Biochemist: The target is a RecA/RadA recombinase from Enterobacterales.

Target sequence: MAKNFVQDGNTIAITATTDITSGSPVIVGDLVAVAITDIASGRTGDGFVSGVFQLPKLAADVIPAGKKVFIKDDVVQLVATDAVAAGYAWEAAAKDVTVIAVKLNG

Starting nanobody: EVQLVESGGGLVQPGGSLTLSCAASGFIYSFSLTAWYRQAPGKKRELVAGIYRKGTTYYMDSVKGRFTISRDNAKNSVYLQMNSLRAEDTAVYYCAAITSSFELREYWGQGTLVTVSS

Folding the sequences together gives this model.
Amino acid sequence: MAKNFVQDGNTIAITATTDITSGSPVIVGDLVAVAITDIASGRTGDGFVSGVFQLPKLAADVIPAGKKVFIKDDVVQLVATDAVAAGYAWEAAAKDVTVIAVKLNG
Amino acid sequence: EVQLVESGGGLVQPGGSLTLSCAASGFIYSFSLTAWYRQAPGKKRELVAGIYRKGTTYYMDSVKGRFTISRDNAKNSVYLQMNSLRAEDTAVYYCAAITSSFELREYWGQGTLVTVSS
Repeated sequence: MAKNFVQDGNTIAITATTDITSGSPVIVGDLVAVAITDIASGRTGDGFVSGVFQLPKLAADVIPAGKKVFIKDDVVQLVATDAVAAGYAWEAAAKDVTVIAVKLNG
Repeated sequence: EVQLVESGGGLVQPGGSLTLSCAASGFIYSFSLTAWYRQAPGKKRELVAGIYRKGTTYYMDSVKGRFTISRDNAKNSVYLQMNSLRAEDTAVYYCAAITSSFELREYWGQGTLVTVSS
């Protein structure tokens, strides 16, 4: 019996400091979550921390499938500087493509 | 439902300027990206400029320094200031927006024609 079991780890609580739109990426410490619902500032909602999600991508980046990717300012990018690791590209995305599927947090 | 309406296209001489406007029904703050695309006859549609929800901008190489994208959240509008226009900028310009919802929908305007000619 694993008495220390809490949950499957697919979701995390998010306390919003600004209004959050459902489907938006949200940083929780070192994790990238995707908000399940709209979450008003000062309220707590839930976000997915696993799964594959289409997210906005820096148009200039050329991202091969399986590449480690990062989020800065709610946008997926290749460069890690001042960004949070988001997981891995689930598909390739060429230059000028504005969205990419990302497998969250590995 | 979200609708995008472009305006500001027209005939302009080389070296001239135009400002394109894109008015959205609803708040553009809910969009992850609002962008201008263009399509010239016989060519593929290309991404010209974009503005992401938190303000990061993108420009295609051939328009950098000549075009500026901006946003007015109070008016639900995005603008493309086009300066130093050239013949190769002649195209139908489309406003497009991508939502941040789970649907991740793309919305497109009907387009506005820009002609750069003597």

Structural biologist: Every structure and binding change we discuss is a computational prediction, not a measurement.

Biochemist: The first candidate is S30R+T34V, at CDR1 positions with no steady target contact. What happens?

Structural biologist: It outperforms the start in silico and becomes the incumbent. R30 forms a salt bridge with target D38, while V34 makes no steady contact. The charge pairing is a plausible reason, though the substitutions are not separated.

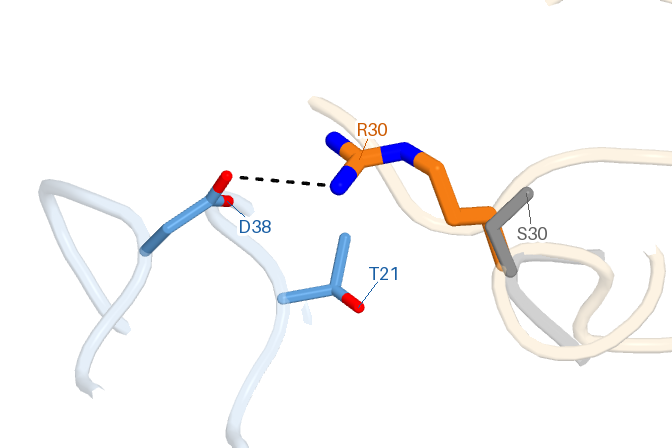
S30R near target T21 and D38, with the old side chain gray, the new one orange and target residues blue. Only one of the repeated predictions is pictured each time, with dashes for its possible hydrogen bonds; some don't hold up in repeat predictions, and the text doesn't count them.

Biochemist: What about R30T+L104I? R30 pairs with target D38, and L104 in CDR3 rests against target Q54 and V99.

Structural biologist: Predicted affinity is lower, so the incumbent stays. T30 loses the salt bridge, and I104 contacts only target Q54. Short, neutral threonine probably cannot replace arginine here, but either substitution could contribute.

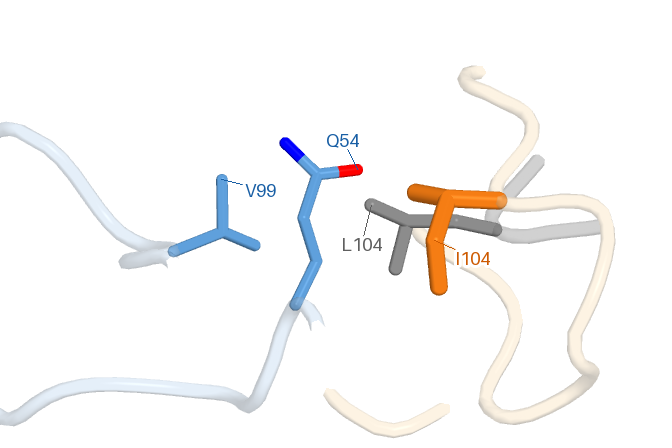
L104I beside target Q54 and V99.

Biochemist: Y52 in CDR2 hydrogen-bonds to the backbone of target K57 and A59 and lies against K57, L58 and V75. How does Y52I fare?

Structural biologist: It is predicted to bind far worse and is dropped. No reliable pose emerges. Isoleucine lacks both the ring and the hydroxyl, so it probably sacrifices packing and hydrogen bonding together.

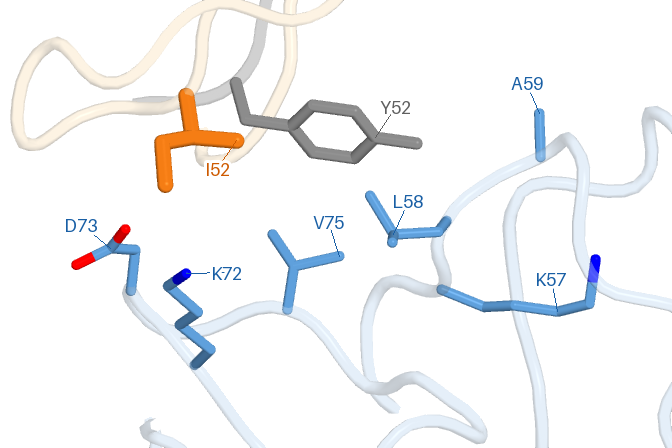
Y52I with target K57, L58, A59 and V75.

Biochemist: And S101G? That CDR3 serine only grazes target S22 and G23.

Structural biologist: The modelled interaction gets stronger, and G101 is kept. It grazes the same residues, but binder I98 gains contact with target T98, and binder L104 with target L55. Salt bridges from binder R30 to target D38 and binder D61 to target K95 disappear. Glycine's backbone freedom may let the loop settle better.

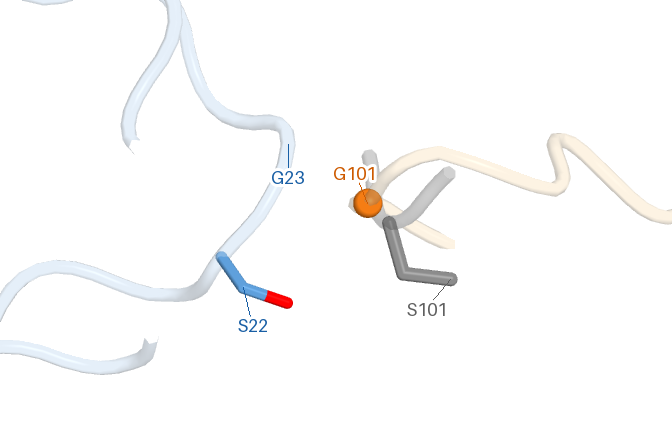
S101G beside target S22 and G23.

Biochemist: Consider R30Y+S32V+Y52L. R30 now brushes target T21 and D38, S32 in CDR1 meets target P56, and Y52 holds the target's K57 to A59 loop.

Structural biologist: This candidate underperforms badly in silico and is discarded. Y30 has no steady partner, V32 touches target P56 and V75, and L52 meets target D73 and V75 without the backbone hydrogen bonds. Other contacts rearrange too. Given Y52I, losing tyrosine is the likeliest cause.

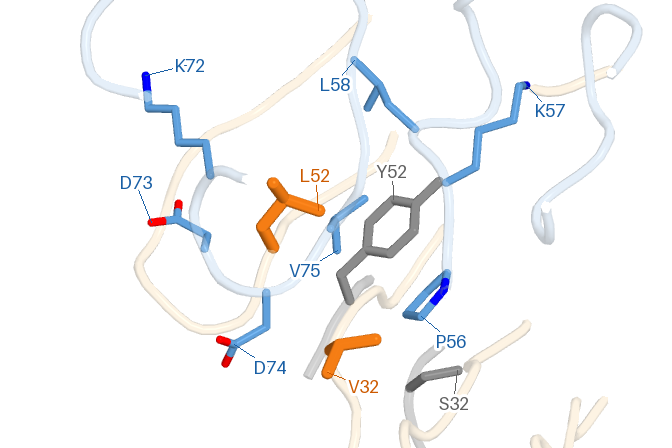
Y52L and S32V among target P56, K57, L58, D73 and V75.

Biochemist: What of R30S+I98L+G101S? R30 and G101 touch the target lightly, while I98 in CDR3 sits against target T98 and V99.

Structural biologist: Predicted affinity is about unchanged, so the incumbent remains. S30 makes no steady contact, L98 keeps only target V99, and S101 skims target T21, S22 and G23. Binder L104 gains contact with target P56, while binder K54 loses its packing against target D74. Gains and losses may cancel.

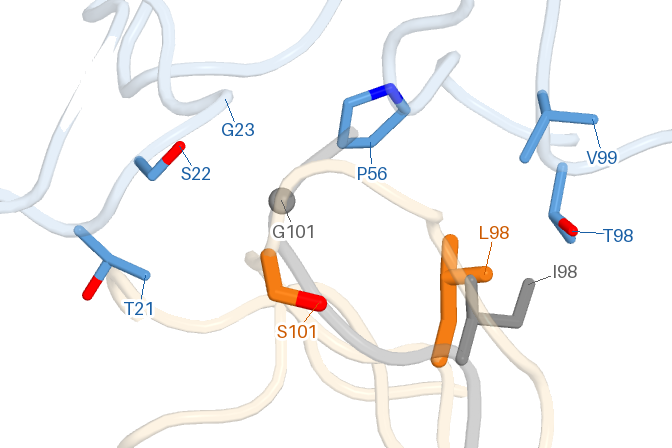
I98L and G101S with target T21, S22, G23, T98 and V99.

Biochemist: F102 in CDR3 nestles among target S22, G23, V34, I36, F48 and F53. What does F102S do?

Structural biologist: The modelled interaction gets much weaker, so the incumbent stands. S102 makes a backbone-to-backbone hydrogen bond with target S22, but the ring's contacts vanish. Binder Y52 also loses packing with target K57, and binder I98 with target V99. In this setting, little seems to compensate for leaving the hydrophobic patch.

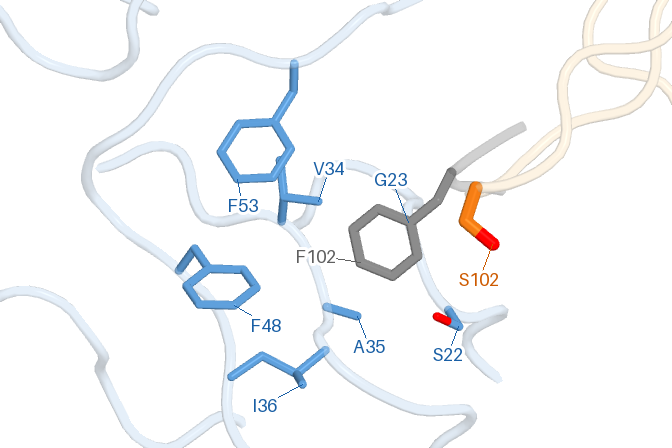
F102S with target S22, G23, V34, I36, F48 and F53.

Biochemist: How about S32K+Y52S? S32 contacts target P56, and Y52 bonds to the loop just beyond it.

Structural biologist: Predicted affinity is far lower, and neither substitution is kept. The pose is too uncertain to describe. Serine probably cannot span tyrosine's reach, and lysine may sit poorly by a nonpolar proline, though their effects cannot be separated.

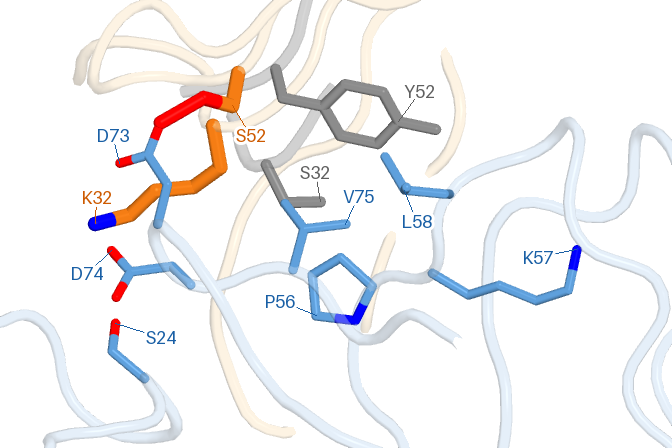
Y52S and S32K near target P56, K57, L58 and V75.

Biochemist: Next is R53G+K54I+L104N. In CDR2, R53 and K54 form salt bridges with target D74, and K54 also touches D73. L104 contacts target Q54, L55 and V99.

Structural biologist: It is predicted to bind much worse and is set aside. There is no dependable pose. Removing positive charges facing an acidic loop could hurt, as could making a hydrophobic contact polar.

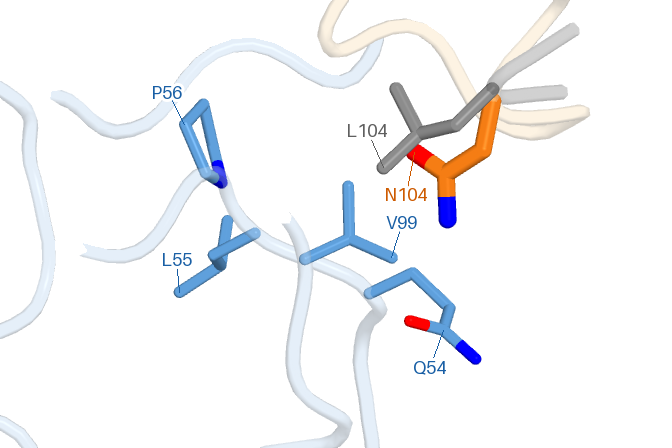
L104N with target Q54, L55, P56 and V99.

Biochemist: And S32L+K54R+F102S? S32 meets target P56, K54 engages target D73 and D74, and F102 occupies the hydrophobic patch.

Structural biologist: It outperforms the incumbent in silico, and all three substitutions carry forward. L32 stays on target P56, R54 forms a salt bridge with target D73, and S102 only grazes target S22. Binder Y29 and R30 now contact target T21, and R30 regains its bridge to target D38, although CDR3 loses contacts with target T98 and L55.

Since F102S alone is strongly unfavorable, one or both companions apparently compensate. Leucine offers proline more nonpolar surface, and arginine offers aspartates a broader charged group, but neither is isolated.

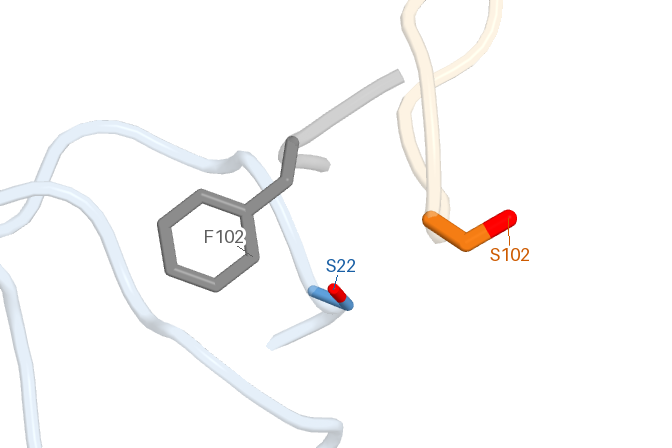
F102S near target S22, with the old binder laid onto the new pose.

Biochemist: What happens with R30Y+Y52F? R30 engages target T21 and D38. Y52 keeps its backbone hydrogen bonds and lies against target P56, K57, L58 and V75.

Structural biologist: The modelled interaction gets far weaker, leaving the incumbent in place. No trustworthy pose is available. Phenylalanine keeps the ring without the hydroxyl, which suggests the hydrogen bonds matter, but R30's charge is removed too.

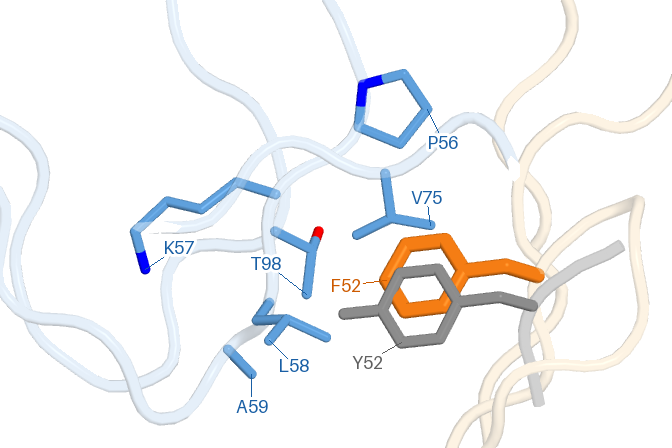
Y52F among target P56, K57, L58, A59 and V75.

Biochemist: L32 rests on target P56. How does L32H compare?

Structural biologist: It underperforms by a wide margin in silico, so leucine stays. H32 still touches target P56, but binder Y29, R30 and R53 all lose contacts with target T21. New bonds from binder R54 to target D74 and binder S102 to target S22 apparently cannot compensate. The more polar ring may shift how the binder sits.

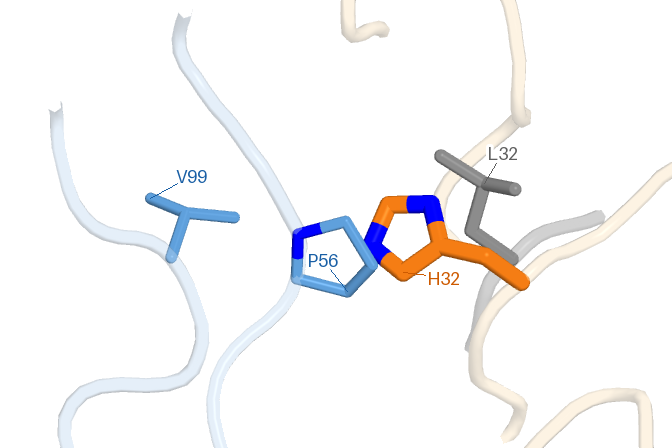
L32H beside target P56 and V99.

Biochemist: What about Y52N, replacing the tyrosine bonded to the backbone of target K57 and A59?

Structural biologist: Predicted affinity is much lower, and tyrosine is retained. The model cannot place this candidate reliably. Asparagine can hydrogen-bond, but probably lacks the reach and packing surface needed here.

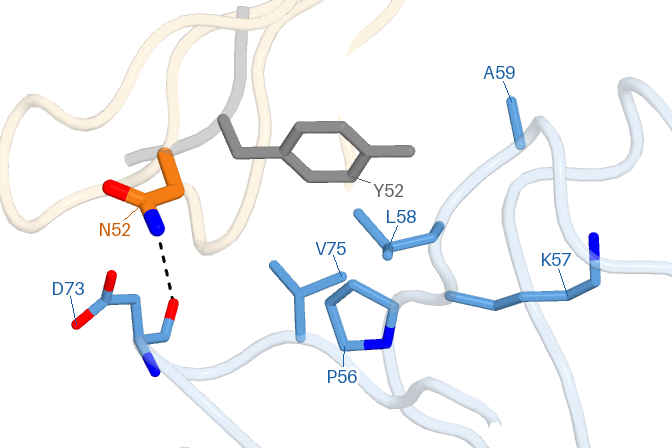
Y52N with target K57, L58, A59 and V75.

Biochemist: Take R54Y+G101A. R54 touches target D73 and D74, pairing with D73's charge, while G101 shares a backbone hydrogen bond with target S22.

Structural biologist: That pair is predicted to bind far worse and is dropped. Y54 touches both aspartates and hydrogen-bonds to target D74, but cannot form a salt bridge. A101 merely brushes target S22, and CDR1 loses its hold on target T21 and D38. Lost charge, reduced loop freedom or both could be responsible.

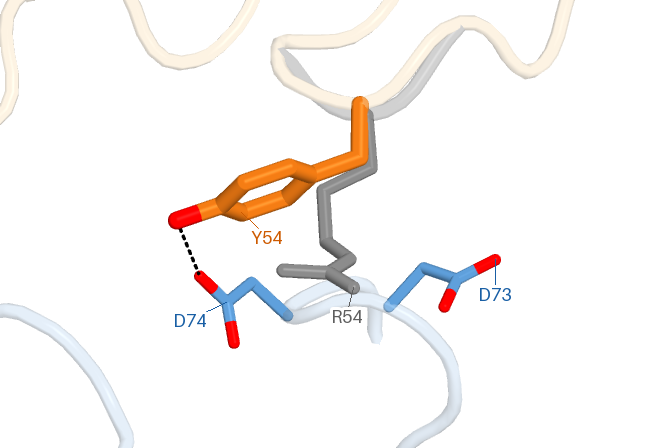
R54Y beside target D73 and D74.

Biochemist: And R30K? The arginine lies against target T21 and bridges to D38.

Structural biologist: The modelled interaction gets weaker, so arginine remains. K30 keeps the T21 contact without the salt bridge, and binder Y29 loses target T21, although binder R54 gains a bridge to target D74. Charge alone seems insufficient, so arginine's reach and shape may matter.

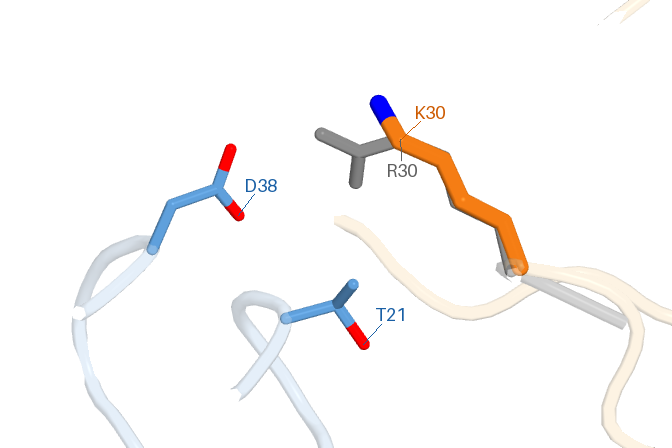
R30K near target T21 and D38.

Biochemist: L104 currently contacts target Q54 and V99. What does L104I do alone?

Structural biologist: It is predicted to bind better and becomes the incumbent. I104 touches the same residues, so the contacts do not explain the gain. This points toward R30T as the liability in the earlier pair, although the surrounding sequence now differs.

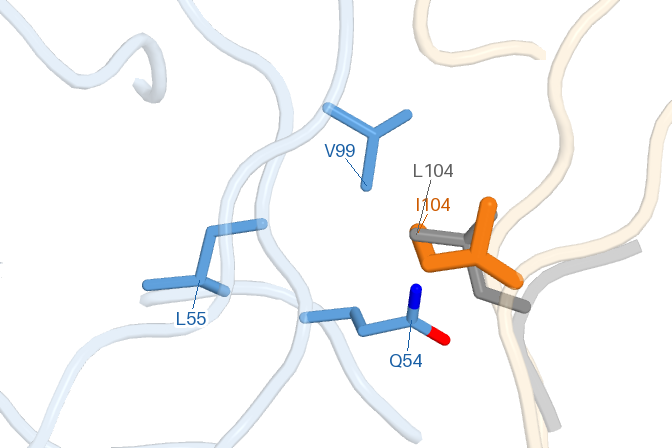
L104I with target Q54, L55 and V99.

Biochemist: How does Y58W+S102M fare? Y58 in CDR2 lies against target A59 and A60 and hydrogen-bonds to D96. S102 skims target S22.

Structural biologist: It underperforms heavily in silico and is not kept. W58 touches target A59, A60 and D96 but loses the hydrogen bond, while M102 still only skims target S22. The missing hydroxyl is a plausible cause, though methionine may contribute.

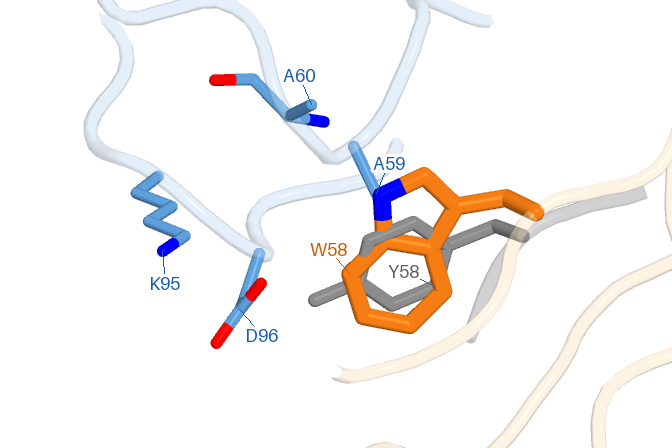
Y58W with target A59, A60, K95 and D96.

Biochemist: And T56E+S102E? T56 in CDR2 lightly touches target L58 and D73, and S102 grazes target S22.

Structural biologist: Predicted affinity is far lower, so the incumbent holds. E56 only brushes target L58, while E102 lies against target S22 and hydrogen-bonds to it. Binder L32, R53 and R54 gain contacts, but Y29 and R30 lose theirs with target T21 and D38. Added negative charge may be unwelcome near the target's aspartates.

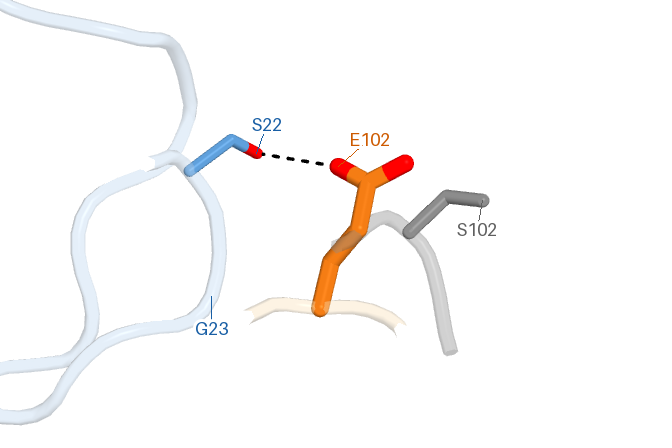
S102E beside target S22 and G23.

Biochemist: Which design comes out best overall?

Structural biologist: The one carrying S30R+S32L+T34V+K54R+S101G+F102S+L104I. It is predicted to bind far better than the start, with a confidently modelled interface.

Its sequence is: EVQLVESGGGLVQPGGSLTLSCAASGFIYRFLLVAWYRQAPGKKRELVAGIYRRGTTYYMDSVKGRFTISRDNAKNSVYLQMNSLRAEDTAVYYCAAITSGSEIREYWGQGTLVTVSS

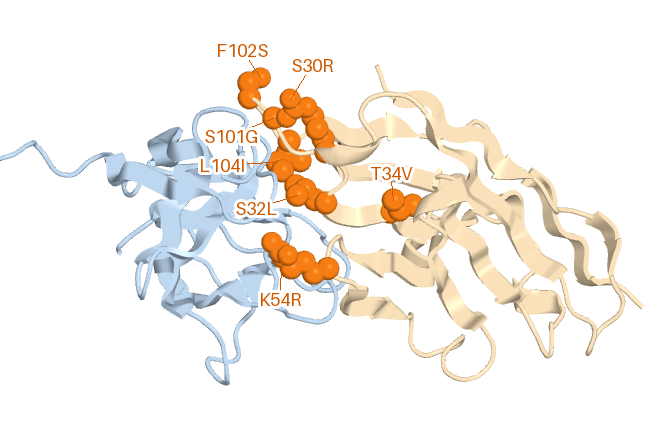
The whole final complex, with the target pale blue, the binder pale orange and side chains that differ from the start as orange spheres.

Biochemist: So what does this target want from a binder?

Structural biologist: The predictions most consistently favor tyrosine at binder position 52, combining ring packing with hydrogen bonds to the backbone of target K57 and A59. Around it, they favor positive side chains at 53 and 54 facing target D73 and D74, and tyrosine at 58 bonding to target D96, though that evidence comes from combined substitutions.

In CDR1, they prefer arginine at 30 for target T21 and D38, and leucine at 32 against target P56. In CDR3, they favor glycine at 101 beside target S22 and isoleucine at 104 against target Q54 and V99. Serine at 102 is favored only in the company of L32 and R54, and without them phenylalanine is strongly preferred.

They argue against replacing Y52, putting histidine at 32 or swapping R30 for lysine. Less directly, they also disfavor stripping positive charge from CDR2 and adding glutamates at 56 and 102 together.